Mutations in an antibody Fv directed at a SnoaL-like domain-containing protein

The target was a SnoaL-like domain-containing protein with the sequence: MDPTRAAVEAHWRTSESGDSEAEHAIYSDDAILDYPQSGERFRGRTTIAAQRGGHPAERDFTVLRIVGSGNLWVSECIITYDGVPTYSVSVMEFAQEKVVHETQYFATTFGAPAWRIAIAEPMPGRRIEKA

The starting Fv, numbered sequentially along each chain, was: VH: QLQLQESGPGLVKPSETLTLTCTVSGGSISNSKSFSVWIRQPPGKGLEWIGHIYYDGLIYYNPSLKSRVTVSVDTSKNQFSLKLNSVAATDTALYYCARSDTQVPGAALAIWGQGTLVTVSS VL: QSALTQPASVSGSPGQSITISCTGTSSYLGKRRRVSWYQQHPGKAPELMIYKVSNRPSGVSDRFSGSKSGNTASLTISGLQAEDEADYYCSSFRASSGSVFGGGTKLTVL

Here is the predicted structure of the unmutated complex.
């Protein structure tokens, strides 16, 4: 198995277990985490860990897919915050076997709009909800 | 004051399909960010999670039952349902529906139905 | 194979305090705070007594308290009363695994 893939898998596993030290071991000391949807940037492993540890809700993870090679890896997850599921995409850029830059997107769910619902079929493990 | 009531057959023959319905009263199934759960308890034994469905349609099942179980929602009737295929004697249990409550954070099951006994017998 | 282990039974006399333990792995307990306790009287549905380790829902007596240290969660009942005689279940929640329950503890009030 690719050692980088193993590190990404361990990151999500330790994120769910609440082991903050192990969760954040993947980052370089000066790593950057960007949340483009809020405009927030968190600089440094310590700051990244602190802002994640401050969240009032516990996180549960369903890892849908990890794809990547070399120094660019993408994870698709469902992250559930106290009964509220959220979809997440995490783009990780590596240097010297550590993440130096992560960009993370979060999406709330939305209902299927009426104009296209008749031509859709449900994804596995989902029920289609109208808007 | 949300209330839950299970309904369905008390007796099911082996290899048939068990269908149970949970009717929600005192509030709408679709008006809150919560999840709905089926749990069972074999006579004299502990509680076993069957599966749950979130308000937005995301569904999870107990891996040991996943091949035989379906959970669904009918918002127009304010109900959610359990279907368990190919039942055997080991499926004999009290079946409960339950829900989280947005006023009780932490994914706790704050609201329970009374339970309905289902016996699998020939 | 219960992921959460409870003693099969505990007993106490009226007025005493008792504690019921719930031990699991770090994936279910550890740093996780979605720990709940349910009381079940014979022939009745479970009732939520404690959520998020130590919180009481409205209507639950302050004689019931919860705590957690490491991989052990605890329910303490003070001022034990005859009506406290019941089965008690600890539970932890994970979105993809649902509610995981301990095997239950029968409390007898002598």
């Amino acid at each position: 198995m690719d050692p980088t893939r193993a590190a990404v898998e361990a990151h999500w596993r330790t994120s769910e277990s609440g082991d903050s030290e192990a969760e954040h071991a993947i980052y370089s000391d000066d790593a950057i985490l960007d949340y483009p949807q809020s405009g927030e940037r968190f600089r440094g492993r310590t700051t990244i860990a602190a802002q994640r540890g401050g969240h009032p809700a516990e996180r549960d993870f369903t890892v849908l897919r990890i794809v990547g090679s070399g120094n660019l890896w993408v994870s698709e997850c469902i992250i559930t915050y106290d009964g509220v599921p959220t979809y997440s995409v995490s783009v990780m850029e590596f240097a010297q076997e550590k993440v130096v830059h992560e960009t993370q997107y979060f999406a709330t769910t939305f209902g299927a709009p009426a104009w296209r619902i008749a031509i859709a079929e449900p994804m596995p493990g989902r029920r289609i909800e109208k808007a | 004051q949300l209330q839950l009531q299970e309904s369905g057959p008390g007796l099911v023959k082996p290899s048939e399909t068990l269908t149970l319905t949970c009717t929600v009263s005192g509030g709408s199934i679709s008006n809150s960010k919560s999840f709905s759960v089926w749990i069972r308890q074999p006579p004299g034994k502990g509680l076993e999670w069957i599966g749950h469905i979130y308000y937005d349609g995301l569904i999870y099942y107990n891996p040991s039952l996943k091949s035989r179980v379906t959970v669904s929602v009918d918002t127009s009737k304010n109900q959610f349902s359990l279907k368990l295929n190919s039942v055997a004697a080991t499926d004999t249990a009290l079946y409960y529906c339950a829900r989280s409550d947005t006023q009780v954070p932490g994914a706790a099951l704050a609201i329970w139905g009374q339970g309905t006994l289902v016996t699998v017998s020939s | 194979q219960s992921a959460l282990t409870q003693p099969a039974s505990v007993s106490g006399s009226p007025g005493q305090s008792i504690t019921i333990s719930c031990t699991g792995t770090s994936s279910y307990l550890g740093k996780r705070r979605r720990v709940s306790w349910y009381q079940q009287h014979p022939g009745k549905a479970p009732e939520l007594m404690i959520y998020k380790v130590s919180n009481r829902p409205s209507g639950v007596s302050d004689r019931f308290s919860g705590s957690k240290s490491g991989n052990t969660a605890s329910l303490t009942i003070s001022g034990l009363q005859a009506e406290d005689e019941a089965d008690y279940y600890c539970s932890s929640f994970r979105a993809s695994s649902g509610s995981v329950f301990g095997g239950g503890t029968k409390l007898t009030v002598l």

Binding was never measured, and all structures and outcomes described here are computational predictions.

With VH Y54H installed, the Fv was predicted to be a far inferior binder to the starting design, which served as the first parent. The CDR-H2 tyrosine had rested against target T80, G83 and P85, whereas the histidine variant could not be placed reliably on the target. The smaller, more polar ring may have covered this patch poorly.

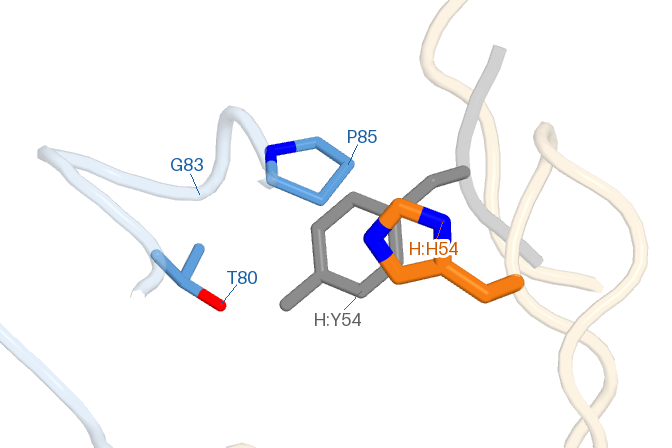
VH Y54H beside target T80, G83 and P85, with the old side chain in gray, the new one in orange and target residues in blue. Each close-up shows one of several predicted models, with close polar atoms joined by dashes; the description keeps to bonds found in a majority of the models.

If VL R32F were made, binding would be expected to suffer. This CDR-L1 arginine had formed a salt bridge with target D60 and a hydrogen bond to the backbone of target E16, while phenylalanine only grazed target E58. Some contacts appeared elsewhere, but CDR-H2 lost backbone hydrogen bonds to target G125 and R127. An uncharged ring seemed a poor substitute for a cation facing an acidic surface.

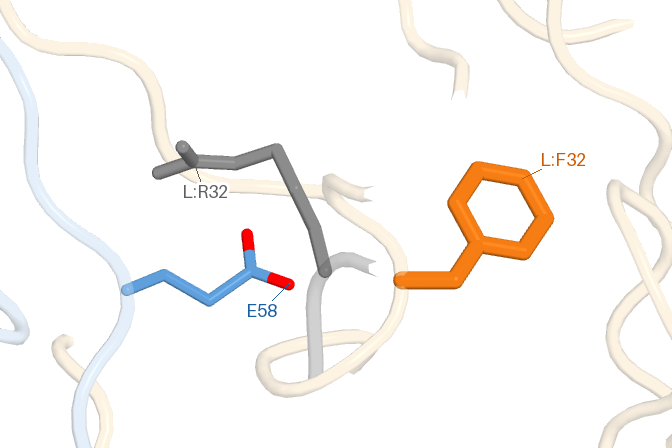
VL R32F near target E58, with the parent superimposed on the variant's pose.

Checked in silico, VH I59H together with VL A95K looked like a major downgrade. In the parent, VH I59 in CDR-H2 had made a backbone-to-backbone hydrogen bond with target G125, and VL A95 in CDR-L3 had packed against target D60. The variant gave no dependable complex, and this pairing alone could not show which mutation was responsible.

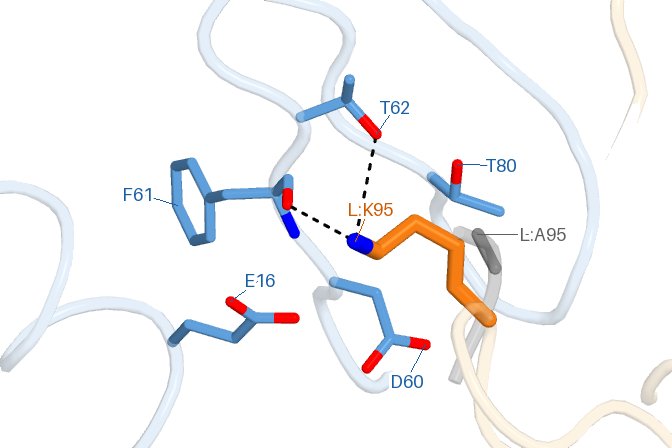
VL A95K in the double variant, with target E16, D60, F61, T62 and T80.

For VH Y60L combined with VL R34K, the prediction was sharply reduced binding. VH Y60 in CDR-H2 had hydrogen-bonded to target T62, which a leucine side chain cannot do. VL R34 in CDR-L1 had formed salt bridges with target E58, D60 and D82, and lysine kept the charge without the broad guanidinium group. No convincing binding mode emerged, and the two effects could not be separated.

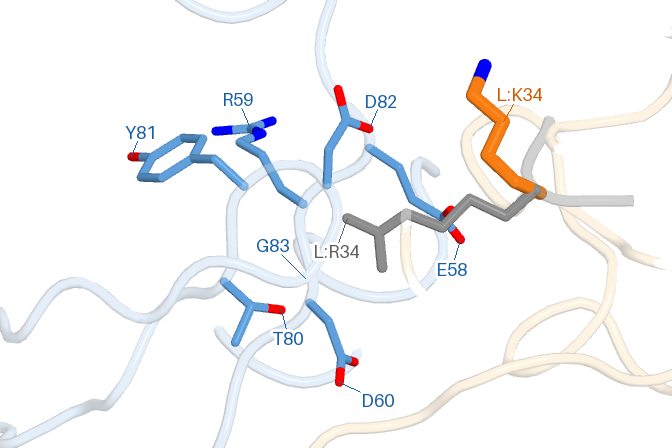
VL R34K with target E58, R59, D60, T80, Y81, D82 and G83.

With VL A95K alone, modelled binding weakened greatly. The alanine had sat against target D60, and the lysine variant had no reliable placement, so this mutation sufficed for a loss like that seen when it accompanied VH I59H. Although a nearby aspartate might seem to invite lysine, the site probably lacked room for a long side chain.

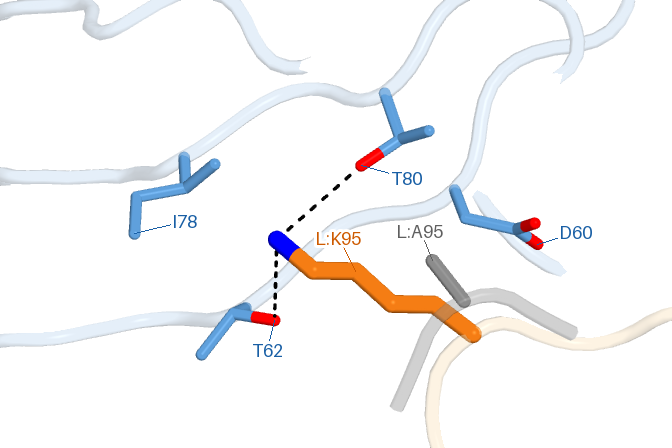
VL A95K with target D60, T62, I78 and T80.

With VH Y54V installed, the Fv was predicted to be a much poorer binder. The tyrosine's packing against target T80, G83 and P85 gave way to an uncertain pose. Taken with the histidine variant, this suggested that neither a small ring nor a short hydrophobic group could replace the reach and broad face of tyrosine.

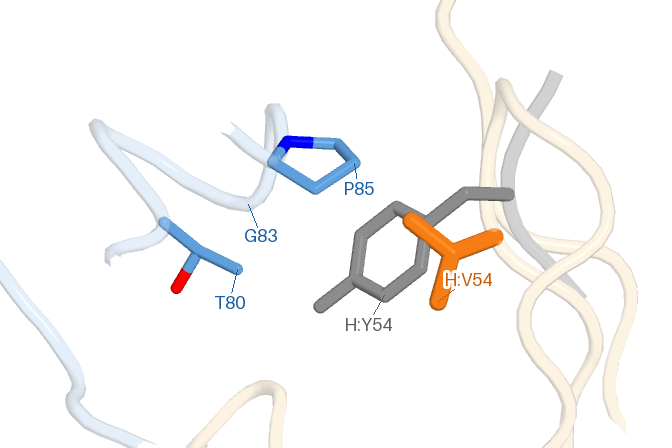
VH Y54V with target T80, G83 and P85.

If VL R34S were made, binding would be expected to improve. Serine gave up the arginine's salt bridges to target E58, D60 and D82 but kept a hydrogen bond from its own backbone to target E58. The pose shifted, and VL R32 gained packing and a salt bridge with that glutamate. VH Y54 exchanged packing on target T80 and G83 for a hydrogen bond to the latter's backbone, while VH G57 lost its bond to target R127. The smaller residue may have let the Fv settle more favorably. This variant became the parent.

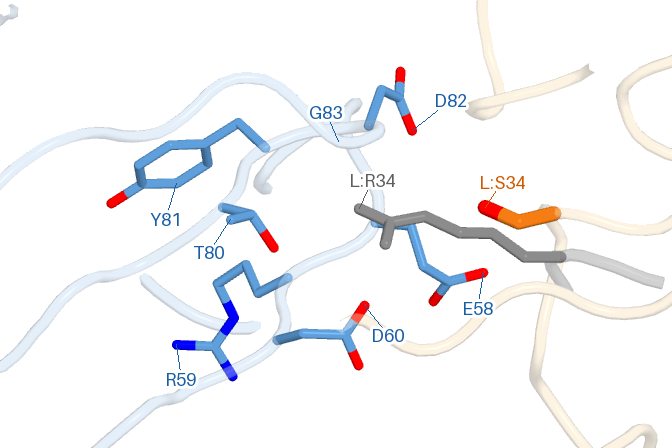
VL R34S with target E58, R59, D60, T80, Y81, D82 and G83.

Examined computationally, VH G106K with VH A107N appeared to be a large step down from the new parent. Both CDR-H3 residues had only skimmed the target near D82. In the variant, the lysine packed against target V84, and the asparagine lay against target D82 and hydrogen-bonded to target E58. However, the pose moved, and despite other gains in VH, the contacts of VL R32 with target E58 and the bond from VH Y54 to target G83 were lost. The added bulk may have undone the arrangement gained with VL R34S.

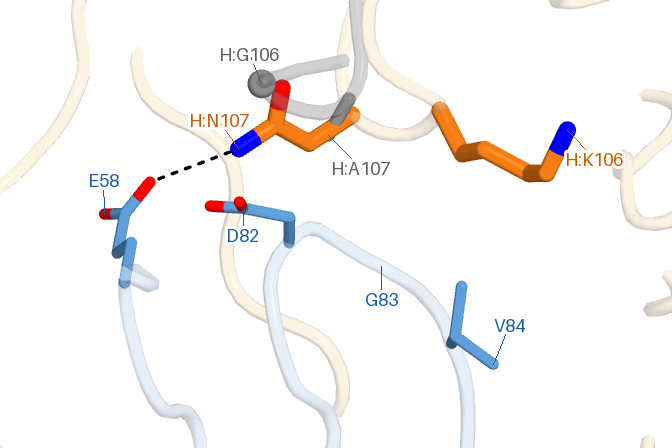
VH G106K and VH A107N with target E58, D82, G83 and V84.

For VH D56Y together with VH Q103A, the prediction was enhanced binding. In the parent, VH D56 in CDR-H2 had formed a salt bridge with target R126 and backbone hydrogen bonds to target R126 and R127. Tyrosine kept only the backbone bond to target R126 but packed against target T109. VH position 103, in CDR-H3, made no persistent target contact before or after. The aromatic packing was a plausible source of the gain, although neither mutation was tested alone. Both were carried forward.

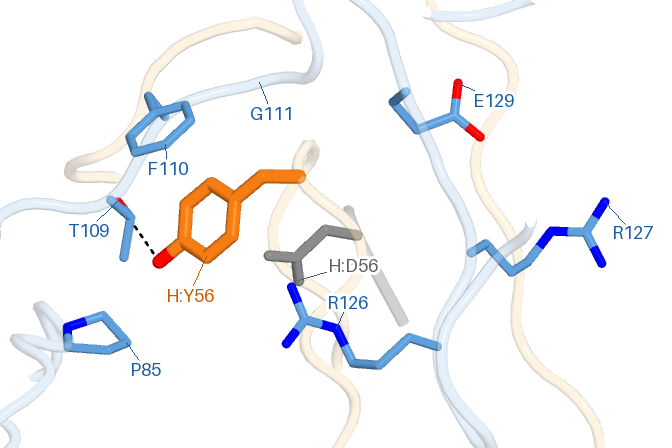
VH D56Y with target P85, T109, F110, G111, R126, R127 and E129.

With VH F35T, computed binding fell steeply. The CDR-H1 phenylalanine had merely brushed target G83, yet the threonine variant yielded no trustworthy complex. So slight a contact did not explain the loss, and the ring may instead have supported the neighboring binder loops.

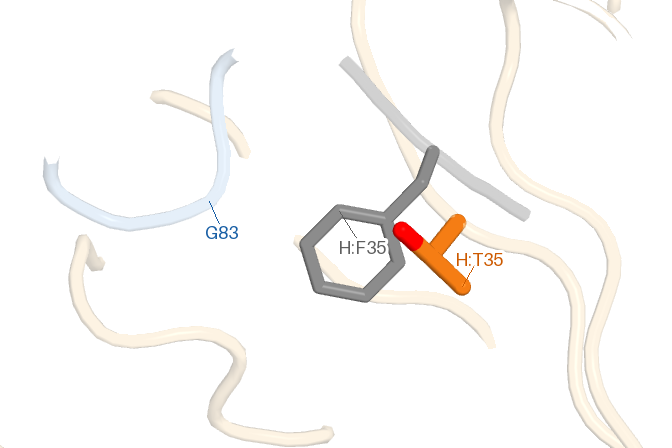
VH F35T beside target G83.

With VH Y56A and VL R32F installed, the Fv was predicted to be a far weaker binder. VH A56 made backbone hydrogen bonds to target R126 and E129 but lacked the tyrosine's packing on target T109. VL F32 offered only a backbone bond to target E58, where arginine had formed salt bridges with target E58 and D60 and bonded to the backbone of target R59. Among other rearrangements, VH Y60 lost its bond to target T62. VL R32F had been unfavorable in an earlier parent, but each mutation's share here remained unresolved.

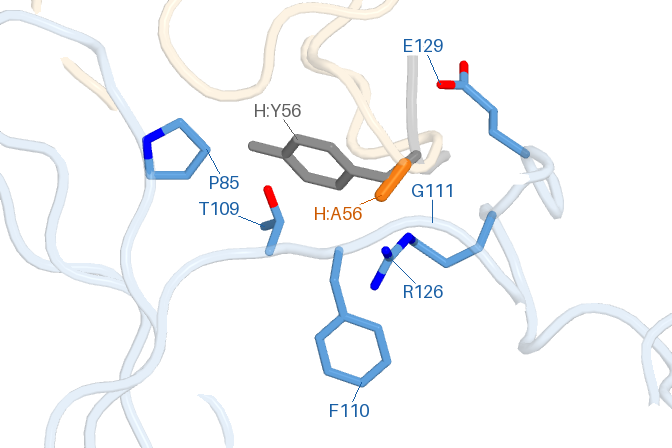
VH Y56A with target P85, T109, F110, G111, R126 and E129.

If VH F35Y and VH A107R were made together, binding would be expected to be severely compromised. Both original residues had lightly touched target G83, and the alanine also target D82. The variant could not be positioned with confidence. Crowding at this target loop by the added hydroxyl, the much longer arginine or both was a possible cause.

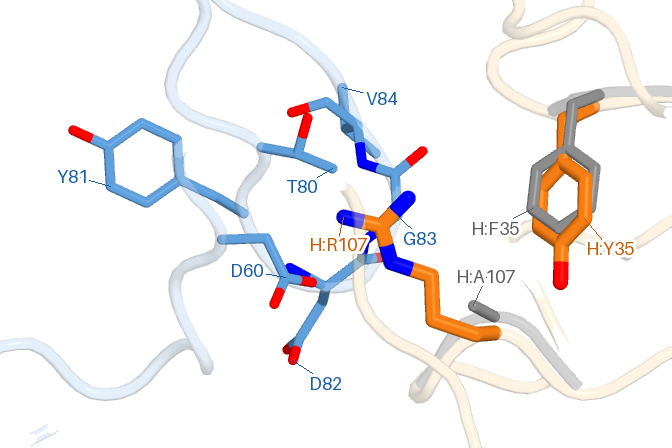
VH F35Y and VH A107R, superimposed on the parent's pose, with target D60, T80, Y81, D82, G83 and V84.

Assessed in silico, VH Y56W with VL A95R looked like a severe downgrade. VH Y56 had packed against target T109, and VL A95 had met target D60 through packing and a backbone hydrogen bond. No credible pose was obtained for the variant. The arginine may have been too long, as inferred for lysine at that position, so the result said little about tryptophan itself.

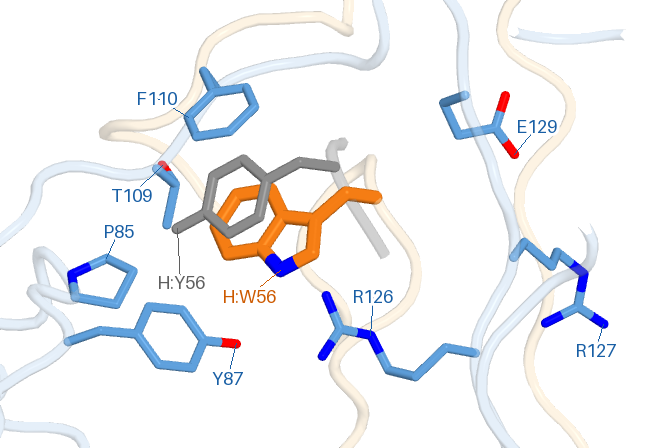
VH Y56W with target P85, Y87, T109, F110, R126, R127 and E129.

For VH L58Y paired with VL R94T, the prediction was greatly reduced binding. VH L58 in CDR-H2 had nestled against the nonpolar target residues I78 and P85, while VL R94 in CDR-L3 had formed salt bridges with target E16 and D60. The variant lacked a well-defined binding mode, which could have reflected excess bulk at the hydrophobic patch, lost charge at the acidic one, or both.

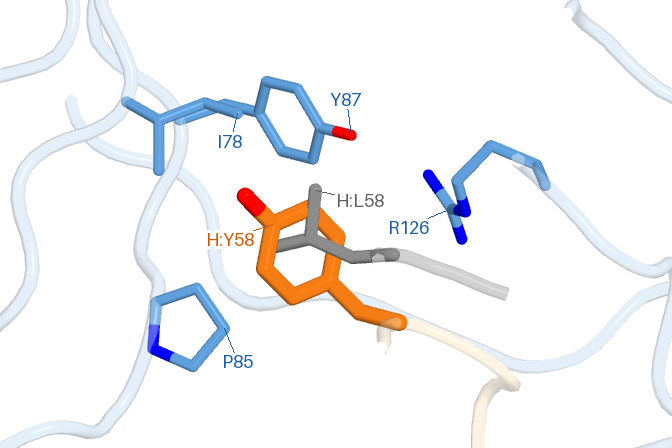
VH L58Y with target I78, P85, Y87 and R126.

With VL S96R and VL S99N, predicted binding improved. Neither CDR-L3 serine had made a lasting target contact. The new arginine hydrogen-bonded to the backbone of target F61 and formed a salt bridge with target E16, while VL R94 lost its own salt bridge to that glutamate. The asparagine made no consistent contact. These changes pointed to the arginine, although its effect was not isolated, and both mutations were retained.

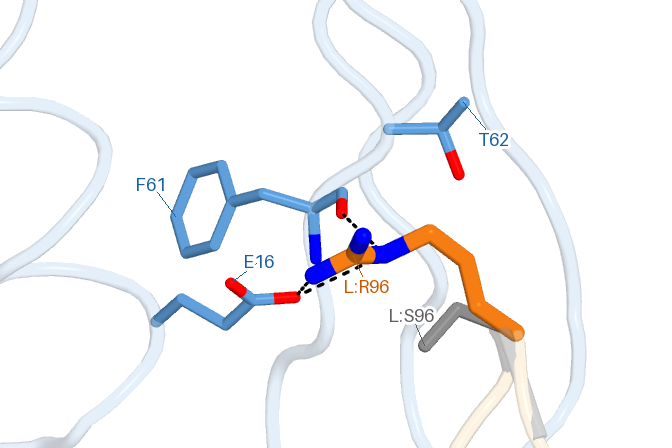
VL S96R with target E16, F61 and T62.

The best design overall carried VH D56Y, VH Q103A, VL R34S, VL S96R and VL S99N. Its interface was modelled with confidence, and it was predicted to bind far better than the starting Fv. Its sequence was: VH: QLQLQESGPGLVKPSETLTLTCTVSGGSISNSKSFSVWIRQPPGKGLEWIGHIYYYGLIYYNPSLKSRVTVSVDTSKNQFSLKLNSVAATDTALYYCARSDTAVPGAALAIWGQGTLVTVSS VL: QSALTQPASVSGSPGQSITISCTGTSSYLGKRRSVSWYQQHPGKAPELMIYKVSNRPSGVSDRFSGSKSGNTASLTISGLQAEDEADYYCSSFRARSGNVFGGGTKLTVL

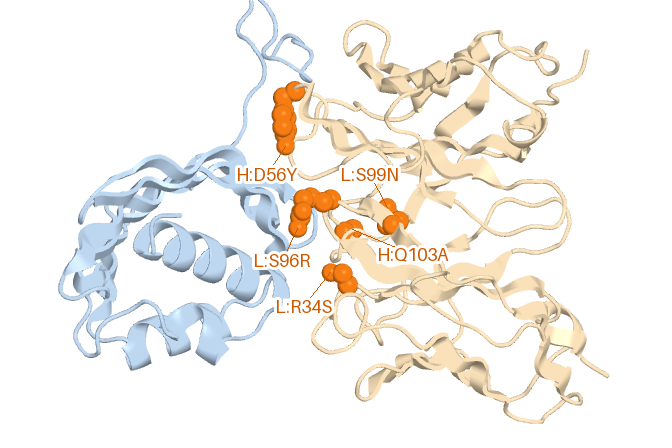
The final complex, with the target in pale blue, the binder in pale orange and side chains that differ from the start as orange spheres.

Taken together, the predictions favored a binder that met the target's acidic E16, E58 and D60 with arginines at VL 32 and, on the evidence of paired mutations, VL 94 and VL 96. Placement seemed to matter more than total charge, since serine was preferred to arginine at VL 34 and alanine to lysine at VL 95. On the less polar surface around target I78, G83, P85 and T109, the favored residues were tyrosine at VH 54, phenylalanine at VH 35 and, less certainly, tyrosine at VH 56 and leucine at VH 58, with VH Y60 bonding to target T62. The predictions argued against shrinking the aromatics at VH 35 and VH 54, removing the charge at VL 32 or lengthening VL 95 and, more tentatively, against adding bulk at VH 106 and VH 107.